# Shaping a nanobody to an acidic helix and its flanking loops

The target is bis(5'-nucleosyl)-tetraphosphatase (asymmetrical): MEKSCGLVVFNKNNILLLKYSNNKEQGEGGHWDFPKGHVEPNETEIETALRELEEETGINQVELVDNFRHSINYTFFRKSKPIPKEVVFFLASTVEKEVRLSHEHIDYAWLSFEEAIAKLTYENARNILKKTIPYIKNH

The starting binder is a nanobody: QVQLQESGGGLVQPGGSLRLSCAASGFTSSIRFMRWYRQAPGEEREFVAFIYIGGNIINYADSVKGRFTISRDNGKNTLYLQMNSLKPEDTAVYFCVARRAGGGYSWGQGTQVTVSS

Modelled complex:
Amino acid sequence: MEKSCGLVVFNKNNILLLKYSNNKEQGEGGHWDFPKGHVEPNETEIETALRELEEETGINQVELVDNFRHSINYTFFRKSKPIPKEVVFFLASTVEKEVRLSHEHIDYAWLSFEEAIAKLTYENARNILKKTIPYIKNH
Amino acid sequence: QVQLQESGGGLVQPGGSLRLSCAASGFTSSIRFMRWYRQAPGEEREFVAFIYIGGNIINYADSVKGRFTISRDNGKNTLYLQMNSLKPEDTAVYFCVARRAGGGYSWGQGTQVTVSS
Repeated sequence: MEKSCGLVVFNKNNILLLKYSNNKEQGEGGHWDFPKGHVEPNETEIETALRELEEETGINQVELVDNFRHSINYTFFRKSKPIPKEVVFFLASTVEKEVRLSHEHIDYAWLSFEEAIAKLTYENARNILKKTIPYIKNH
Repeated sequence: QVQLQESGGGLVQPGGSLRLSCAASGFTSSIRFMRWYRQAPGEEREFVAFIYIGGNIINYADSVKGRFTISRDNGKNTLYLQMNSLKPEDTAVYFCVARRAGGGYSWGQGTQVTVSS
């Protein structure tokens, strides 16, 4: 089982998405997703999510939304072996608009909810974003 | 690099209190997370609490919620763990851990806490 953690991050009504490269070369053809990354030894889920956000974007001033924890579970293949994967997402607001991308990301965007739904590459990520509606509108 | 030194451990009766300190020195501006871990004899290390320097984000292990409080001195690089209502199962060596920006962990040498009548 591989495990990653990430954050759905919002500033006012805008959602942060990052563009990841699909291949080893830079350029177009990547996919759009939330900031996330692998759990390191001895990390809690929240610690992983916060660390990955800062490493990937430079954002380090956030407020976590209570009672938001949702996971995505799927299987991918590595060298023809099935590997189960879990990705756990938390939700946080930030006042920081400036993003400083790591080398593995080729773009970012602050998008309205509708724009983010359309931009996200994978349906399971869209499902996570839909779960944020009650929290963002009441925040 | 960052160096960490724990202090404040000791022997205490059940129900008692102790306050642990962790003084950080060296390139302390790079610290992003600070944690307390503990390890009882013959057991795996157990997470106790962390504080994320960016923002007011604090997290506790379930076994210590309501009894322990993690805090940090403003403008100083000292981490505290206030331990109240101590129980025999809290007996362990307590370690301070710091995670730096750009990766890397620094560990203290630990301070012994013993809770017994």

Residues are numbered sequentially along each chain, without an antibody numbering scheme. All structures and binding effects described here come from computation rather than experiment.

The target site centres on a helix carrying hydrophobic Ile46 and Leu50 alongside charged Glu47, Arg51, Glu54 and Glu55. One flanking loop spans Glu40 to Thr44, and the other includes Asn60, Gln61, Val62 and Leu64. The binder's Phe33, Phe50, Tyr52 and Ile57 pack against the helix, while its Arg32, Arg35 and Arg99 pair with glutamates. Each candidate is built from, and compared with, the reference: the best design so far.

## 1. Gly54Ser/Gly55Ser

Gly54Ser/Gly55Ser, in the binder's CDR2, is predicted to improve binding greatly. The glycines only graze the target's Asn60, Gln61 and Val62. Ser54 now hydrogen-bonds to the backbone of Asn60 and, through its own backbone, to Gln61, while Ser55 bonds to the backbone of Asn60 and Val62. Small hydroxyl side chains seem well suited to this loop's exposed peptide groups. Both edits enter the reference.

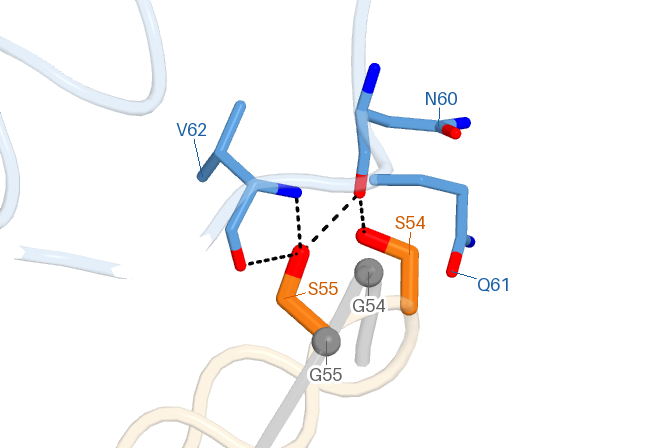
Gly54Ser and Gly55Ser beside target Asn60, Gln61 and Val62, with old side chains gray, new ones orange and target residues blue. Only one of the repeated predictions is pictured each time, with dashes for its possible hydrogen bonds; the discussion ignores those that don't recur across predictions.

## 2. Arg32Asn/Tyr52Phe

Arg32Asn/Tyr52Phe is predicted to be damaging. Both positions face target Glu54. In CDR1, Asn32 replaces a salt bridge with a neutral hydrogen bond. In CDR2, Phe52 still packs against target Leu50 and Asn60 but lacks the hydroxyl that bonded to Glu54. A weaker hold on that carboxylate is the likely cost, and the reference stands.

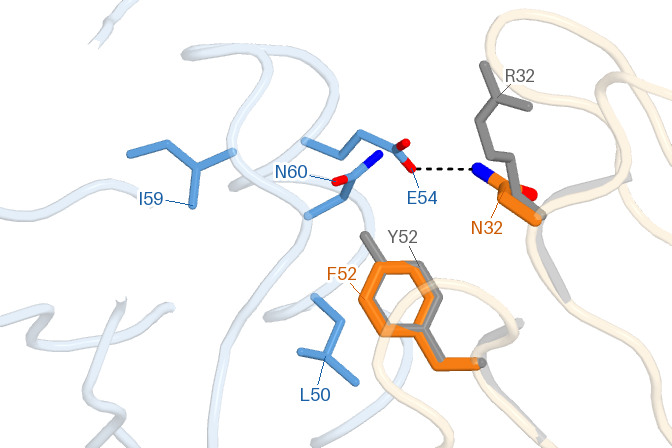
Arg32Asn and Tyr52Phe near target Leu50, Glu54 and Asn60.

## 3. Arg35Lys/Ile53Met/Ile57Leu

The combination Arg35Lys/Ile53Met/Ile57Leu is predicted to be advantageous. Lys35 in CDR1 preserves arginine's salt bridge to target Glu47 and hydrogen bond to the Asn42 backbone. In CDR2, position 53 has no lasting target contact with either side chain, while Leu57 adds target Val62 to the existing packing on Leu50 and Leu64. Binder Ser55 trades its hydrogen bonds for packing on target Gln61.

Fuller hydrophobic coverage may explain the gain, although no edit is tested alone. All three are carried forward.

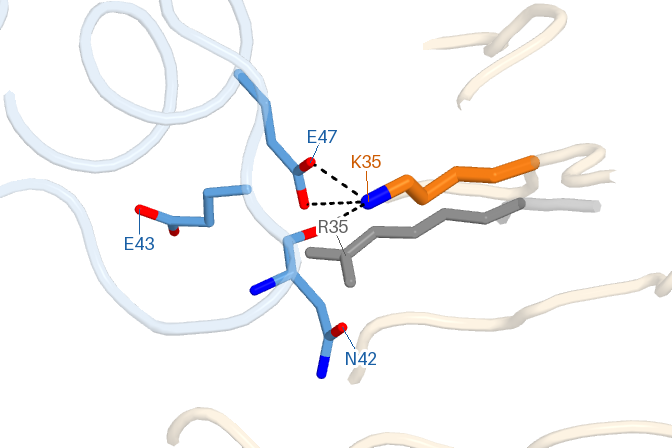
Arg35Lys near target Asn42, Glu43 and Glu47.

## 4. Ser55Gly/Asn59Phe

Ser55Gly/Asn59Phe, both in CDR2, is predicted to impair binding severely. Phe59 packs on target Ile46, which asparagine only brushed. Gly55, however, gives up the packing on target Gln61, and binder Ser54 loses its bond to the target's Asn60 backbone. The flexible glycine may loosen the turn, though the bulky ring could also be responsible. Neither edit is kept.

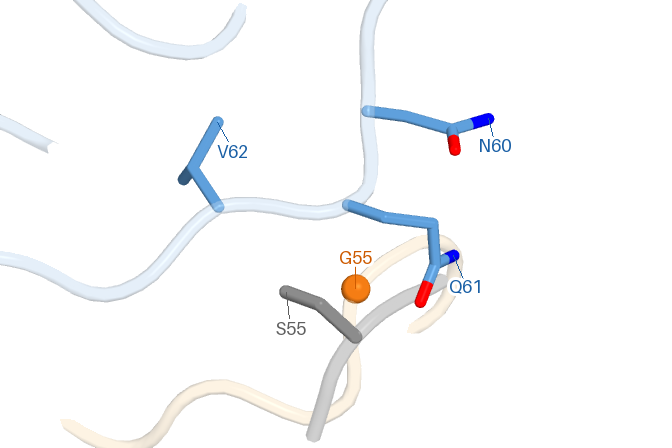
Ser55Gly beside target Asn60, Gln61 and Val62.

## 5. Tyr52Ile/Leu57Ala/Arg99His

With Tyr52Ile/Leu57Ala/Arg99His, the predicted damage is severe. The complex cannot be modelled reliably, so only the former contacts offer clues. Isoleucine cannot make tyrosine's bond to target Glu54, and alanine offers little to the Leu50 patch. In CDR3, a mostly neutral histidine replaces an arginine that pairs with target Glu40, Glu43 and Glu47 in the reference. The reference is retained.

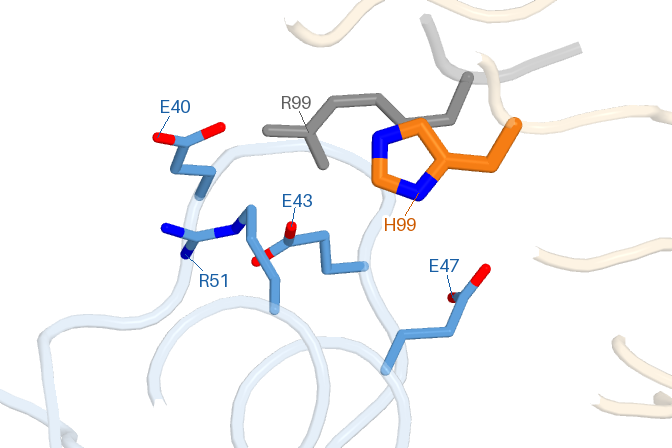
Arg99His with target Glu40, Glu43, Glu47 and Arg51.

## 6. Lys35Gln/Phe50Glu/Ser54Asn

Lys35Gln/Phe50Glu/Ser54Asn is predicted to be highly damaging and is set aside. No dependable binding geometry emerges. Binder Phe50, in CDR2, had covered target Ile46, Glu47 and Leu50, so a glutamate here would face both hydrophobic surface and a like charge. Gln35 also removes a positive partner for Glu47, and Asn54 enlarges a residue lying against target Asn60. Any of these could contribute.

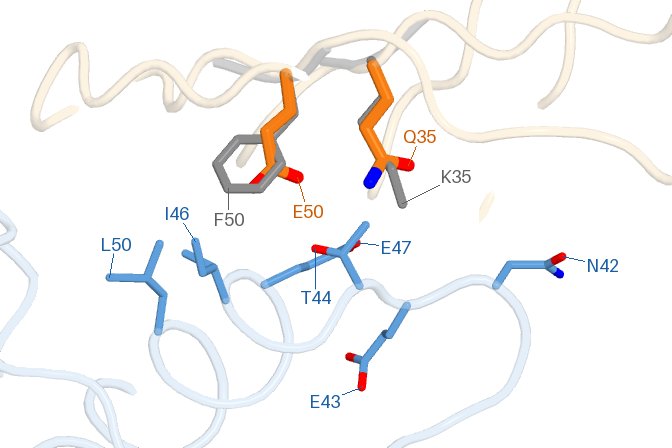
Phe50Glu and Lys35Gln, laid onto the reference pose, near target Asn42, Ile46, Glu47 and Leu50.

## 7. Tyr52Ile/Ser54Thr

Tyr52Ile/Ser54Thr is predicted to impair binding greatly. Ile52 still touches target Leu50 but no longer reaches Glu54 or Asn60. Thr54 hydrogen-bonds to Asn60, yet lacks serine's packing there and the backbone bond to target Gln61. CDR2 appears to bridge helix and loop less well, and the reference is unchanged.

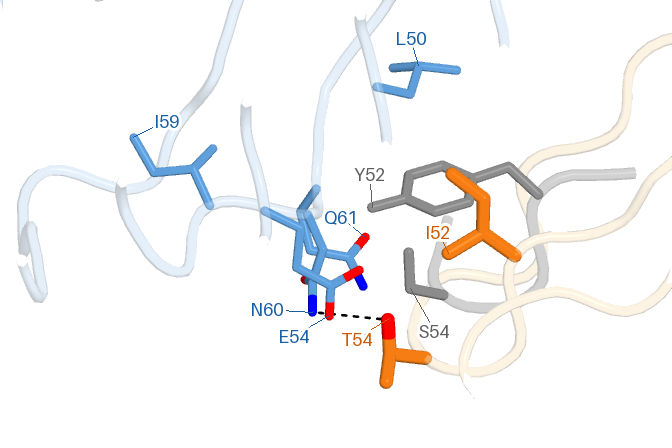
Tyr52Ile and Ser54Thr near target Leu50, Glu54, Asn60 and Gln61.

## 8. Arg32Asn/Tyr52Lys

Binding is predicted to be impaired by Arg32Asn/Tyr52Lys. Lys52 forms a salt bridge with target Glu54 and packs on Leu50, but Asn32 makes no persistent contact. Binder Ser54 now bonds to target Glu54 instead of Asn60 and Gln61. Moving the positive charge to position 52 apparently fails to replace the arginine and ring together, so both edits are dropped.

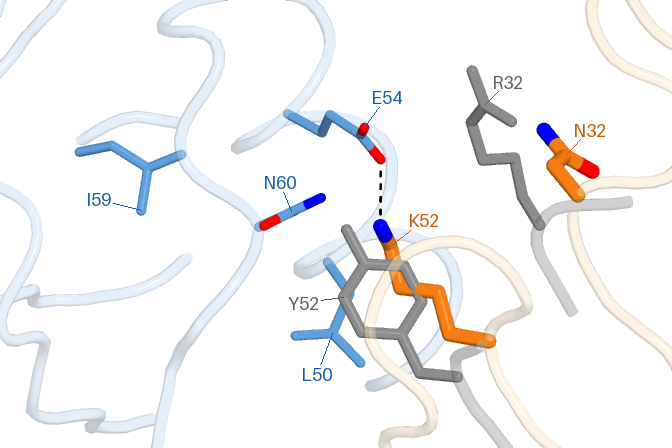
Arg32Asn and Tyr52Lys near target Leu50, Glu54 and Asn60.

## 9. Tyr52Arg/Leu57Glu

Tyr52Arg/Leu57Glu is predicted to be very damaging. The model gives no trustworthy placement for the binder. Both original side chains packed on target Leu50, with binder Leu57 also covering Val62 and Leu64. Burying charges against this patch would probably be costly. The reference stays.

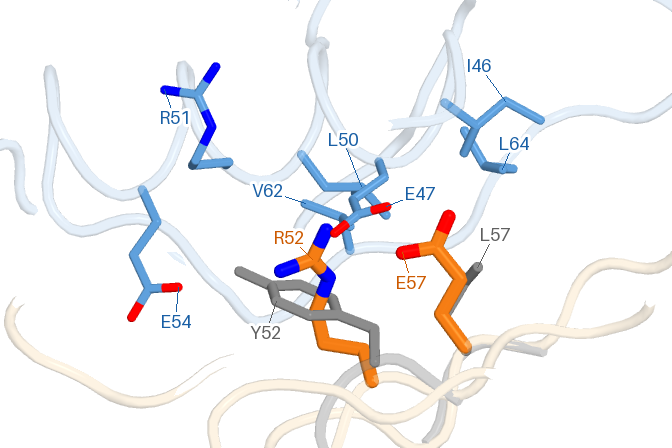
Tyr52Arg and Leu57Glu, laid onto the reference pose, near target Leu50, Glu54, Val62 and Leu64.

## 10. Tyr52Ile/Ser55Gly

For Tyr52Ile/Ser55Gly, the prediction is a large impairment. The binder's position is too uncertain to assign new contacts. The edits remove the ring spanning target Leu50, Glu54 and Asn60, along with the serine resting on Gln61. Each has already appeared in an unfavorable combination, and neither is adopted.

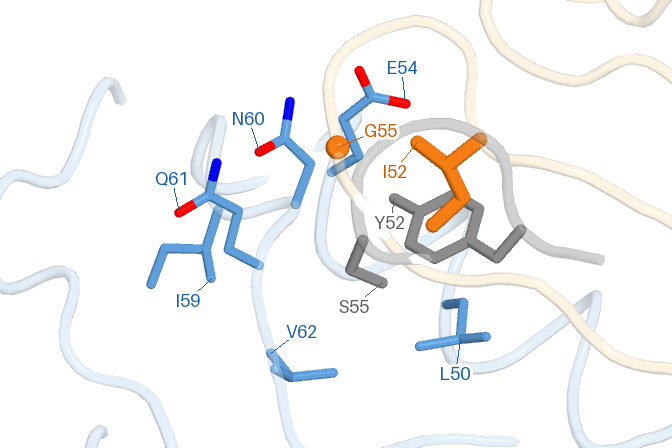
Tyr52Ile and Ser55Gly near target Leu50, Glu54, Asn60 and Gln61.

## 11. Ser54Thr/Arg99Lys

The conservative pair Ser54Thr/Arg99Lys is predicted to impair binding. Here Thr54 keeps serine's contacts with target Asn60 and Gln61. Lys99 pairs with target Glu40 and Glu43 but loses Glu47. Arginine's broad guanidinium group may serve this cluster better than a compact amine, though threonine could share the cost. The reference holds.

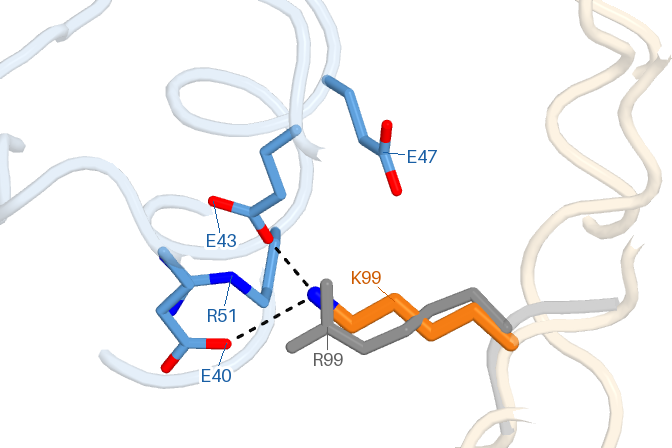
Arg99Lys with target Glu40, Glu43, Glu47 and Arg51.

## 12. Phe33Tyr/Tyr105Ser

Phe33Tyr/Tyr105Ser is predicted to be severely damaging and is discarded. No reliable complex is obtained. In CDR1, Phe33 had packed on target Glu47 and Leu50, where an added hydroxyl might be crowded or left unpaired. In CDR3, Tyr105 had bonded to the target's Pro41 backbone and packed on Asn42. This candidate cannot separate the two effects.

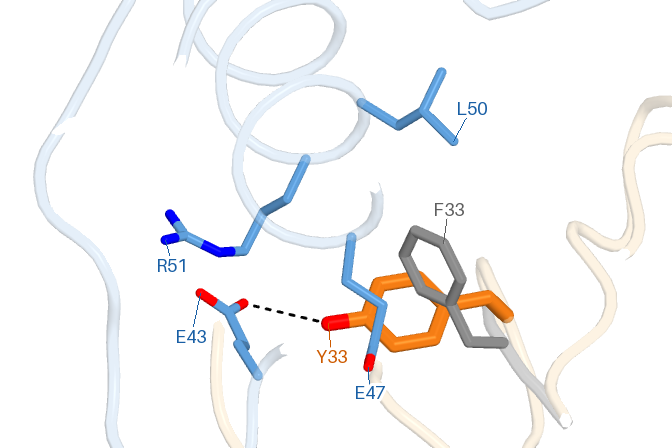
Phe33Tyr near target Glu47, Leu50 and Arg51.

## 13. Ala101Pro/Tyr105Asp

Ala101Pro/Tyr105Asp, both in CDR3, is predicted to improve binding. The edited residues' own contacts do not explain this: position 101 has no stable contact before or after, and Asp105 only skims target Pro41 and Asn42. Elsewhere, binder Arg99 gains a bond to the Pro41 backbone, while binder Arg32 packs on target Glu54 and adds a salt bridge to Glu55.

The effect may be indirect, perhaps through a stiffer CDR3. Both edits join the reference. Since Tyr105 is replaceable here, Phe33Tyr becomes the likelier suspect in candidate 12.

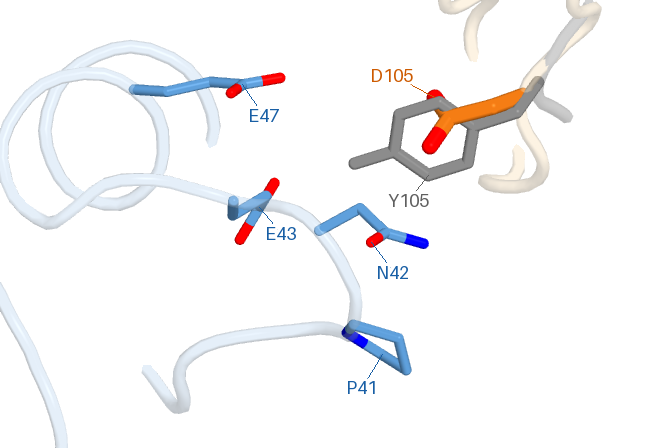
Tyr105Asp near target Pro41 and Asn42.

## 14. Tyr52Phe/Ser55Gly/Leu57Ile

Tyr52Phe/Ser55Gly/Leu57Ile is predicted to impair binding sharply. Phe52 packs on target Glu54 without hydrogen-bonding to it, Gly55 loses its packing on target Gln61, and Ile57 no longer reaches target Leu64. As in candidate 4, binder Ser54 loses its bond to the target's Asn60 backbone, suggesting that Ser55 supports its neighbour. The reference is kept.

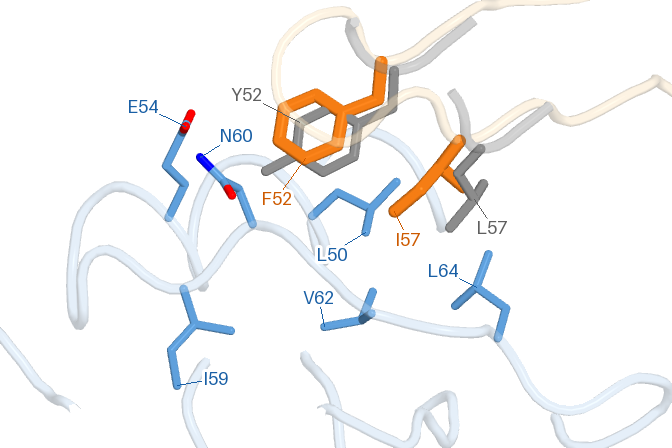
Tyr52Phe and Leu57Ile near target Leu50, Glu54, Val62 and Leu64.

## 15. Leu57Glu/Arg99Lys

Leu57Glu/Arg99Lys is predicted to be strongly damaging. Glu57 leaves target Leu50 and Val62, instead packing on Glu63 and Leu64 and bonding to the Leu64 backbone. Lys99 retains arginine's salt bridges this time but loses the bond to the target's Pro41 backbone. Uncovering the hydrophobic patch is a plausible cause, since lysine accompanied a milder loss in candidate 11. Neither edit is carried forward.

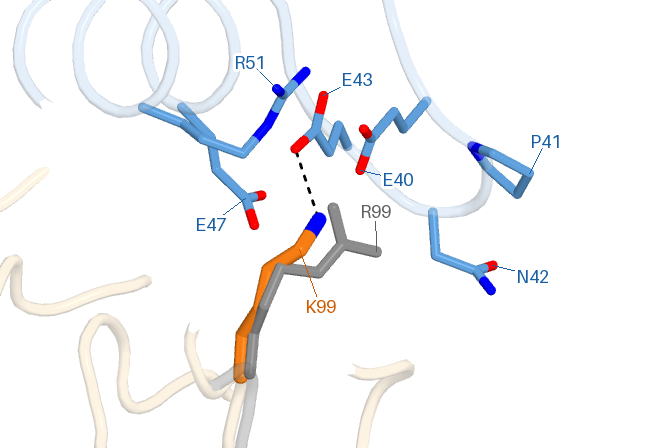
Arg99Lys with target Glu40, Pro41, Glu43 and Glu47.

## What the target asks of a binder

Candidate 13 is the best design, with a confidently modelled interface and predicted binding far better than the start: QVQLQESGGGLVQPGGSLRLSCAASGFTSSIRFMKWYRQAPGEEREFVAFIYMSSNLINYADSVKGRFTISRDNGKNTLYLQMNSLKPEDTAVYFCVARRPGGGDSWGQGTQVTVSS

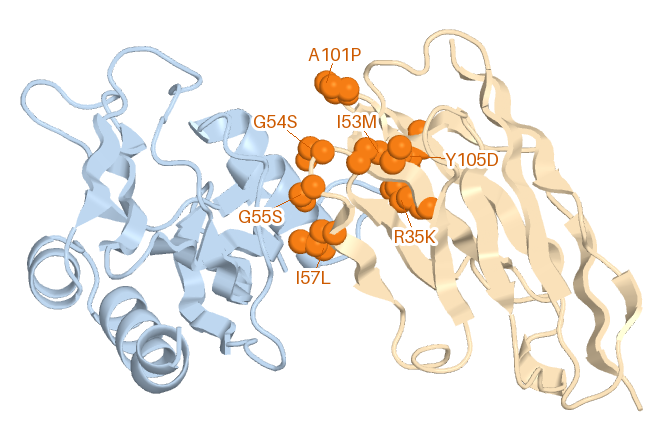
The final complex, with the target pale blue, the binder pale orange and side chains that differ from the start as orange spheres.

The predictions favor a hydrophobic centre of binder Phe33, Phe50, Tyr52 and Leu57 around target Leu50, with Tyr52 also offering a hydroxyl to target Glu54. They favor positive charges around that centre: Arg32 for target Glu54 and Glu55, Lys35 or arginine for Glu47, and Arg99 for Glu40, Glu43 and Glu47. Small polar residues, Ser54 and Ser55, suit the target's Asn60 and Gln61. Met53, Pro101 and Asp105 accompany predicted gains with little or no direct contact.

The changes to avoid appear to be charges in the hydrophobic centre, replacement of Tyr52, glycine at binder position 55, and loss of the positive partners for the target's glutamates. Because every candidate combines edits, these preferences for individual positions remain inferences.